# Mutating a helical minibinder against a PqqD family protein

The binder covers a surface of a PqqD family protein from Pseudomonadota that is made of β-strands, a short helix and the neighboring loops. Aliphatic, aromatic and methionine side chains lie there among acidic ones. The binder has 66 residues in three helices. Every effect on binding described here is inferred from computed models of the complex and an assessment of their interfaces, so neither structures nor outcomes are measured.

Target sequence: MQYRPNEPDVVSEILDGEAVVIHLQSGTYYSLRDAALDVWQGLAAGWTADDIAACLADDAGVARESVAEPVADFVAQLVAEELVVPYATAGRDAARPFAPRGVFAAPQLQKFTDMQEMLLIDPIHEVTEAGWPIKNPKAE

Starting binder: RLLEFIIALFIRIAERRGYPEDEIYEIIIEIEDRFEEFYQERRKGPSREDIVEFIRELLRKFFRRR

In silico complex, binder last:
């Protein structure tokens, strides 16, 4: 199964060793580093979770079996947060989308939700329910 | 509202990246100035695509190292 970033609702930028990922509908910020950054970049390039895991395992010199489940679990988290969606593609990028790290640790999805309350501070703005990410208006 | 969200977002990112408080205040001031200009340039208000690119440009401006 191929996935892609959930654009335009999800905005991201790669900033040094971090992907800053923002879901504009939910008002949620995510930080992806290390293996999480690699998986994000791989999915954006059309690589499958299995291809990404094989690449990460080879880079770190570890068994593919030890990497496959953590990567698949992380991709499932991305799907659950609506950061990626299933994608039928004509192909993937031939060039590897991330540099070798030499180590592998389970990718982590670091999530920050305190900005959601900022979107809920304006209690009566019709544009908000039509255009902007108010998924949980009951924060207060 | 959107401005408050962007400011909160950028404060959180800057804090995680270890920025001192005086630099964070400078970021906030510049976001406020750029946001005013961003809206004034768009008589019918910004589109979703305008907002996306505004956020991306700010991220690159403040958080991309050389």
């Amino acid at each position: 199964m191929q996935y892609r970033p959930n654009e335009p609702d999800v905005v991201s930028e790669i900033l040094d060793g971090e992907a800053v990922v923002i879901h504009l509908q939910s008002g949620t910020y995510y930080s992806l580093r290390d293996a999480a950054l690699d998986v994000w970049q791989g999915l954006a390039a059309g690589w499958t979770a299995d291809d990404i895991a094989a690449c990460l395992a080879d880079d770190a010199g570890v068994a593919r079996e030890s990497v496959a489940e953590p990567v698949a679990d992380f991709v499932a988290q991305l799907v659950a947060e609506e950061l990626v969606v299933p994608y039928a593609t004509a192909g993937r990028d031939a060039a590897r989308p991330f540099a070798p790290r030499g180590v592998f640790a389970a990718p982590q999805l670091q999530k920050f939700t305190d900005m959601q309350e900022m979107l809920l501070i304006d209690p009566i703005h019709e544009v908000t329910e039509a255009g902007w990410p108010i998924k949980n208006p009951k924060a207060e | 509202r959107l401005l408050e969200f962007i400011i909160a977002l950028f404060i959180r990112i800057a804090e995680r990246r270890g920025y001192p408080e005086d630099e964070i205040y400078e970021i906030i001031i510049e976001i406020e100035d750029r946001f005013e200009e961003f809206y004034q340039e768009r008589r019918k208000g910004p589109s979703r695509e305008d907002i996306v690119e505004f956020i991306r440009e700010l991220l690159r401006k403040f958080f991309r190292r050389r």

Mutations are always in the binder. Each mutant is built from and compared with the reference, meaning the best design so far.

## 1. R12→H + R48→I

R12→H + R48→I ranks higher than the starting design and becomes the reference. In helix 1, H12 keeps the packing on target Y29 and F112 and trades a salt bridge with target D114 for hydrogen bonds to Y29 and D114. In helix 3, I48 still rests on target P8 but gives up the salt bridge to target D9. The compact histidine may suit this aromatic patch, though the binder also shifts and neither mutation can be credited alone.

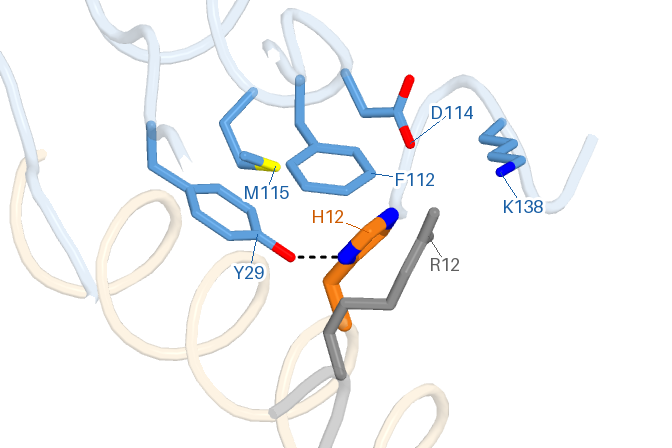
R12→H, with the old side chain in gray, the new one in orange and target residues including Y29, F112 and D114 in blue. Dashes in these pictures mark polar contacts in a single prediction; the text follows the consensus of the predictions, so the two can differ.

## 2. L3→V + A8→I + R65→K

L3→V + A8→I + R65→K ranks about level with the reference and is not kept. In helix 1, position 3 has no lasting target contact either way, while I8 reaches target M118 as well as M115. Near the C-terminus, K65 stays against target D16 without arginine's salt bridge and backbone hydrogen bond. Gains and losses may cancel, or each may matter little.

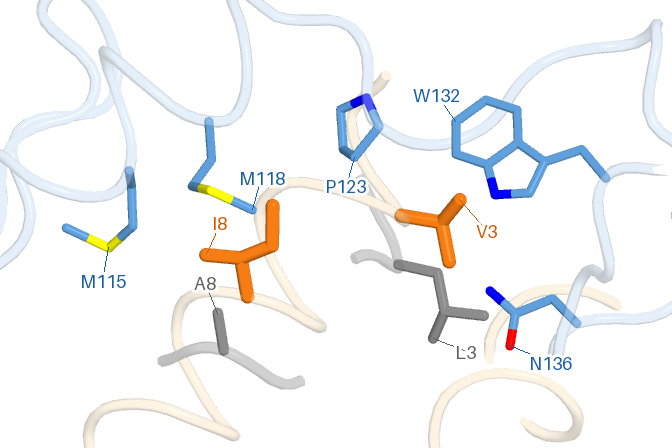
A8→I and L3→V, shown with target M115, M118, P123 and W132.

## 3. H12→V + I48→Y

With H12→V + I48→Y, predicted affinity is essentially unchanged, and the reference stands. V12 lies against target Y29, D114 and M115 but cannot make histidine's hydrogen bonds. Y48 adds hydrogen bonds to target D9 and Q25 and touches target L24. The binder repositions, and polar contacts gained at one site may offset those lost at the other.

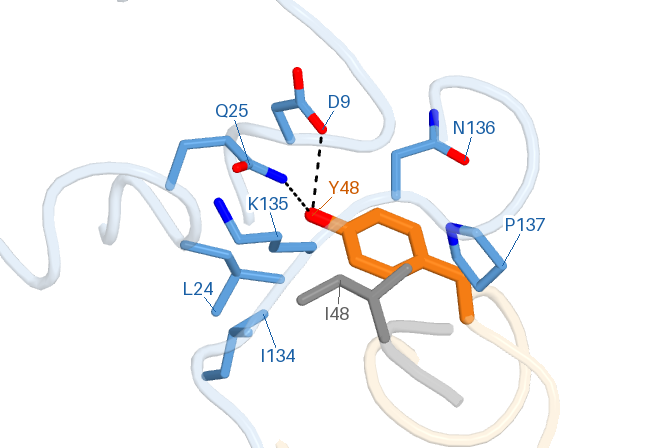
I48→Y, with target residues including D9, L24 and Q25.

## 4. R1→Y + E49→Y + I51→M

R1→Y + E49→Y + I51→M is far less likely to bind, by the model. The N-terminal R1 has a salt bridge and a backbone hydrogen bond with target D122, whereas Y1 only grazes target V127. In helix 3, Y49 settles on target P8, and M51 loses a faint contact with target L24. A bulky ring may fit the N-terminus poorly, but the three effects are not separated.

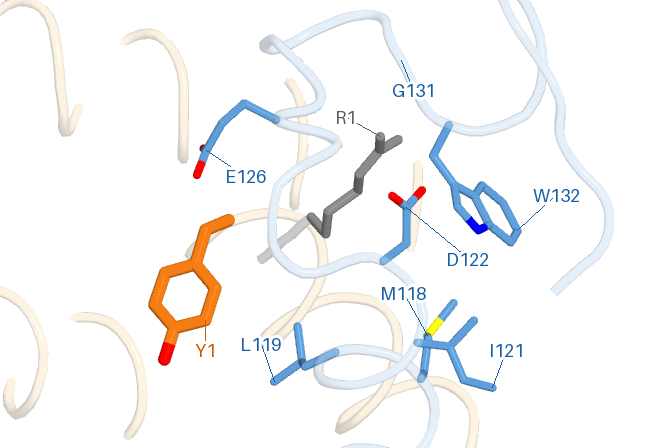
R1→Y, with target residues including M118, L119, I121 and D122.

## 5. I48→E + R60→G

I48→E + R60→G is expected to reduce affinity sharply. E48 still meets target P8 but brings a negative charge close to target D9. G60 loses arginine's packing and salt bridge with target E13, and glycine also tends to weaken helices. Both mutations plausibly make helix 3 a poorer match for this acidic stretch.

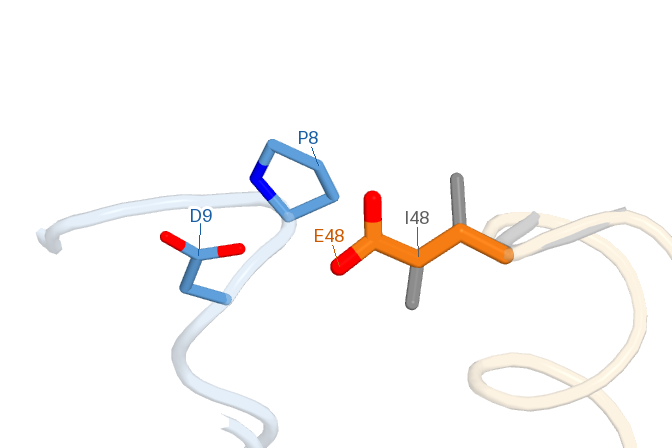
I48→E beside target P8 and D9, with the old binder laid onto the new pose.

## 6. L59→I + R65→K

The pair L59→I + R65→K ranks far lower. I59, in helix 3, touches target E13 and L15 just as leucine does, but K65 no longer holds target D16. The binder moves, and its R17 loses a hydrogen bond to the backbone of target L15. Since R65→K is tolerated in mutant 2, the β-branched isoleucine or the combination may be responsible.

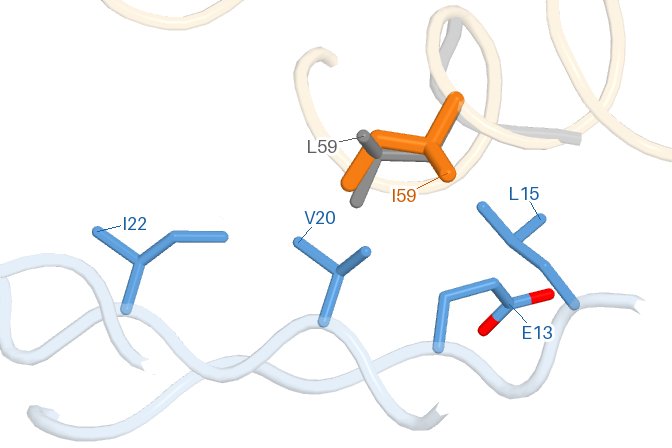
L59→I with target E13, L15, V20 and I22.

## 7. L9→F + I55→M + R60→Y

By the model, L9→F + I55→M + R60→Y is much less likely to bind. In the reference, binder L9 sits on target I22 and Y29, binder I55 brushes target V11, I22 and L24, and binder R60 pairs with target E13. The mutant cannot be placed reliably on the target, so its contacts are unknown. Crowding at position 9 and loss of the salt bridge are possible causes.

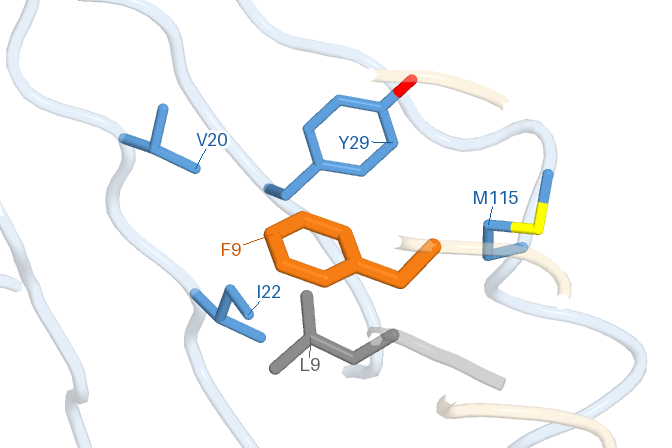
L9→F with target V20, I22, Y29 and M115.

## 8. R1→I + L59→F

A large drop in affinity is predicted for R1→I + L59→F. I1 finds no stable partner in place of target D122. F59 extends its reach to target V20 and I22, but the binder shifts, losing hydrogen bonds from its H12 to target D114 and from its R17 to target L15. The larger ring may gain local contact at the expense of the overall fit, although position 1 could also contribute.

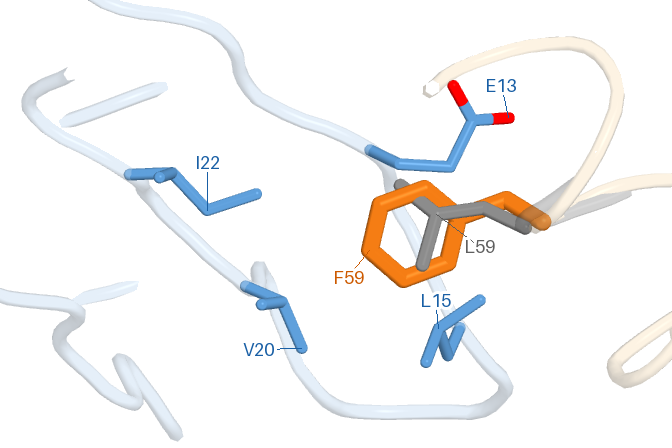
L59→F with target E13, L15, V20 and I22, the old binder superposed on the new pose.

## 9. E4→L + R17→Q

E4→L + R17→Q ranks far below the reference. In helix 1, L4 turns a glancing contact with target M118 into real packing. Q17 loses both the salt bridge to target E18 and the hydrogen bond to the backbone of target L15. The shorter, neutral glutamine looks the likelier cause, judging by the contacts alone.

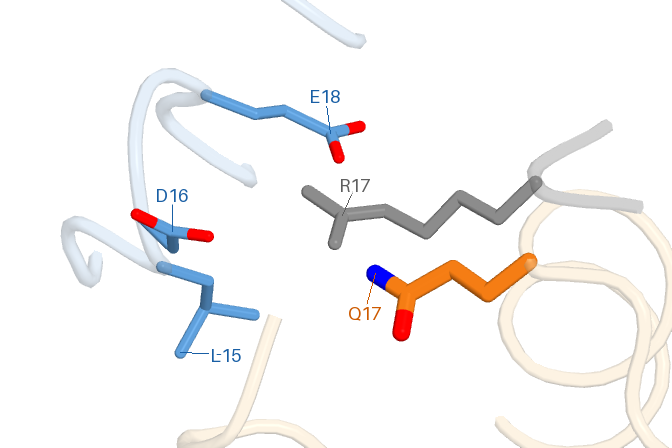
R17→Q with target L15, D16 and E18.

## 10. R1→Y + F5→I + H12→T

R1→Y + F5→I + H12→T is expected to reduce affinity greatly. Binder F5 nestles among target I22, G27, M115 and L119, linking the strands and the short helix, while I5 keeps none of those contacts. Y1 also disengages, and T12 packs without histidine's hydrogen bonds. In the altered pose, binder R16 loses its bonds to target E18 and Y29. Removal of the ring at position 5 is a plausible contributor among several.

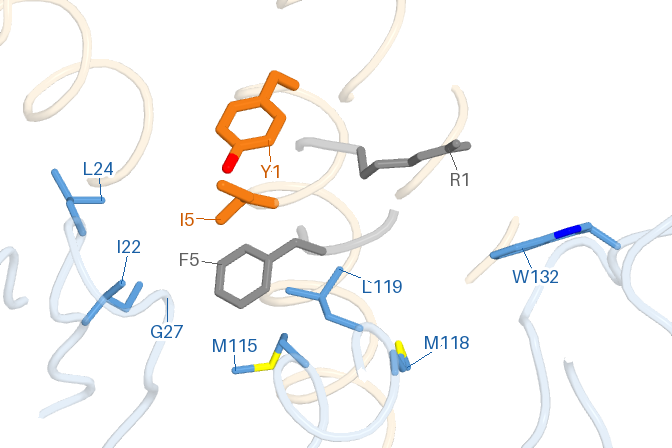
F5→I and R1→Y, with target residues including I22, G27, M115 and L119.

## 11. I48→T

I48→T leaves the ranking about where it is, and the reference retains isoleucine. Threonine rests on target P8 in the same way, suggesting that this site does not need a fully hydrophobic side chain. Binder R1 also stops packing against target D122, at no evident cost.

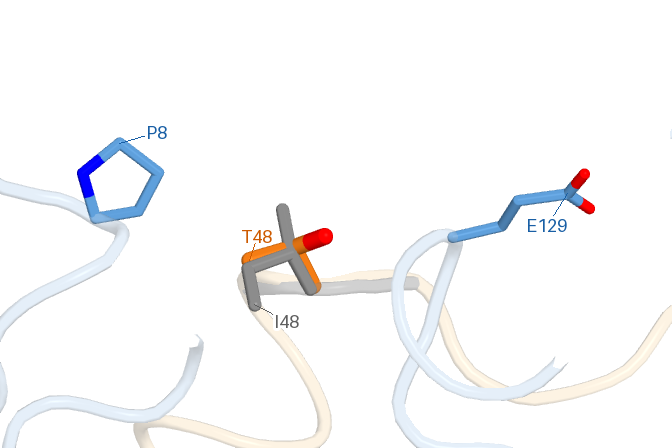
I48→T with target P8 and E129, the old binder overlaid on the new pose.

## 12. R1→S

R1→S is expected to enhance affinity, and this mutant becomes the reference. The arginine's contacts with target D122 give way to a backbone-to-backbone hydrogen bond with target M118. As the binder resettles, its E4 packs against target M118 and its L59 against target V20. A small residue may let the N-terminus approach the target helix more closely. The D122 salt bridge appears dispensable, so its loss alone is unlikely to explain the mutants carrying Y1 or I1.

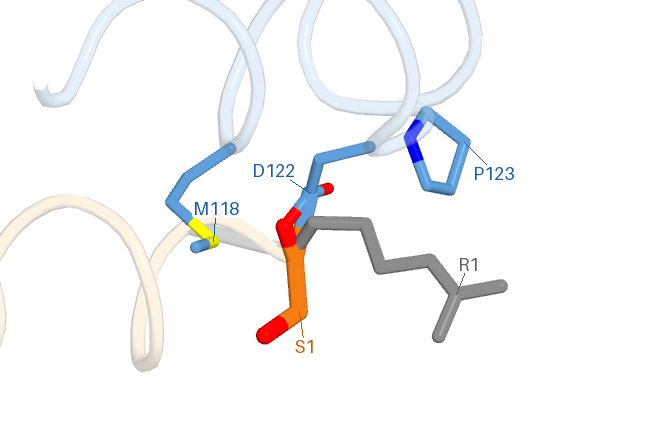
R1→S with target M118, D122 and P123, the old binder laid onto the new pose.

## 13. F5→W

F5→W ranks lower than the reference. Tryptophan keeps phenylalanine's contacts with target I22, G27, M115 and L119, adds target L24, and hydrogen-bonds to the G27 backbone. These contacts do not explain the decline, though the pocket may be a tight fit for the larger ring.

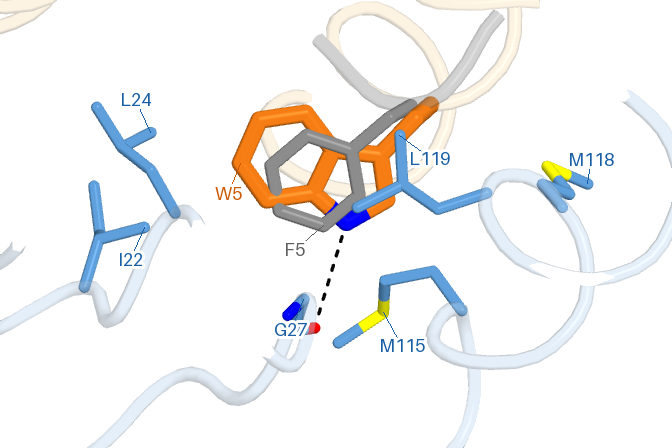
F5→W among target I22, L24, G27, M115, M118 and L119.

## 14. R16→N + L59→I

The model makes R16→N + L59→I less likely to bind. In helix 1, N16 lies against target Y29 and F112 but lacks arginine's hydrogen bond to target Q110. I59 gains target I22, while in the shifted pose binder F5 loses that residue and binder R17 loses its bond to target L15. Both mutants containing I59 move and lose this R17 bond, but neither isolates the mutation.

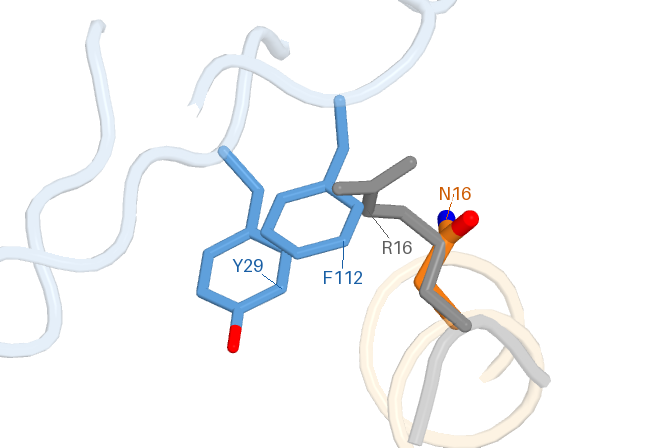
R16→N with target Y29 and F112, the old binder superposed on the new pose.

## 15. E37→D + K44→G

No appreciable change in affinity is expected from E37→D + K44→G, and it is not carried forward. Position 37 in helix 2 and position 44 in the following loop have no persistent target contact before or after, which fits the neutral result.

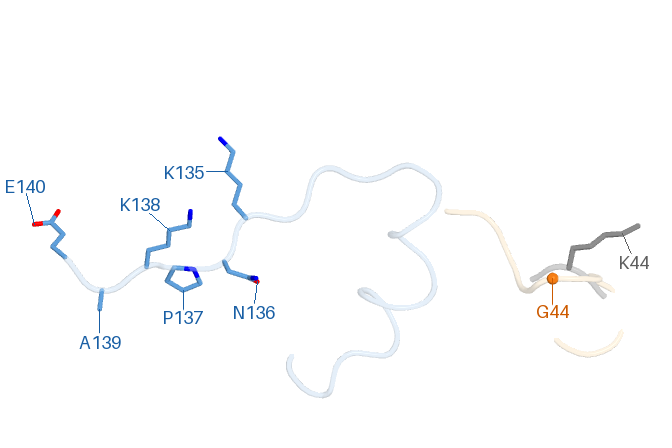
K44→G with target residues K135 through E140.

## 16. R16→L

R16→L ranks much lower. Leucine keeps the packing on target F112 and removes a positive charge near target R33, but it cannot hydrogen-bond to target Q110. Arginine's long polar reach seems to outweigh any repulsion, a reading that also fits the shorter asparagine in mutant 14.

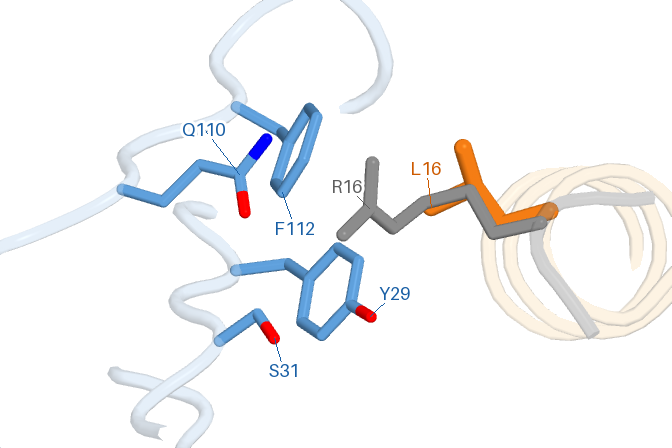
R16→L with target Y29, S31, Q110 and F112.

## 17. E4→L + E36→A + R43→G

E4→L + E36→A + R43→G ranks higher and is adopted as the reference. L4 removes a negative charge near target D122 and packs against target I121 as well as M118. Binder S1 gains backbone hydrogen bonds with target L119 and I121 and touches target P123. Positions 36 and 43 make no steady contact before or after, so L4 offers the most direct explanation, although indirect effects of the other two remain possible. Its presence here also adds to the suspicion against R17→Q in mutant 9.

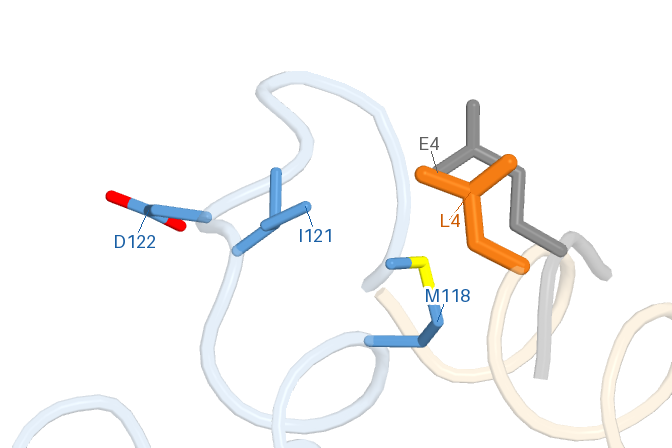
E4→L with target M118, I121 and D122.

## The final design and what the target favors

Mutant 17 is the best design overall, carrying R1→S + E4→L + R12→H + E36→A + R43→G + R48→I. It ranks far higher than the start, and its interface is predicted with confidence.

Final binder: SLLLFIIALFIHIAERRGYPEDEIYEIIIEIEDRFAEFYQERGKGPSIEDIVEFIRELLRKFFRRR

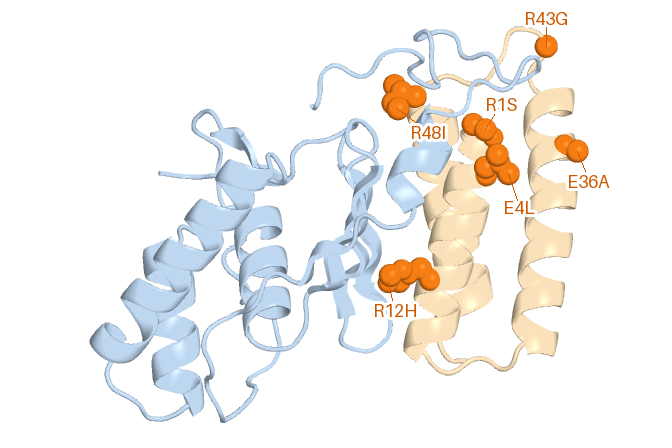
The final complex, with the target in pale blue, the binder in pale orange and side chains that differ from the start as orange spheres.

The predictions favor a helix 1 that begins with a small residue and continues with a hydrophobic face. Binder S1 bonds through its backbone to target M118, L119 and I121, while binder L4, F5 and L9 cover the patch formed by target I22, Y29, M115 and M118. Phenylalanine is preferred over tryptophan at position 5.

Farther along, long polar side chains are favored. Binder R16 reaches target E18, Y29, S31 and Q110 in the final model, and binder R17 holds target E18 and the L15 backbone. Binder H12 bonds to target D114, though valine is tolerated there alongside Y48.

On helix 3, the favored arrangement is leucine at 59 against target L15 and V20, with arginines at 56 and 60 pairing with target E13. Position 48 accepts isoleucine or threonine. Binder L2, F35, Y39, P46 and I51 also meet the target loop from E126 to W132, though their individual contributions are untested.

The predictions argue against replacing R16 with leucine or enlarging F5 to tryptophan. Less certainly, because the evidence comes from combined mutations, they disfavor bulky hydrophobic residues at position 1, loss of the ring at 5, loss of arginine at 17 or 60, an acidic residue at 48, and isoleucine or phenylalanine at 59.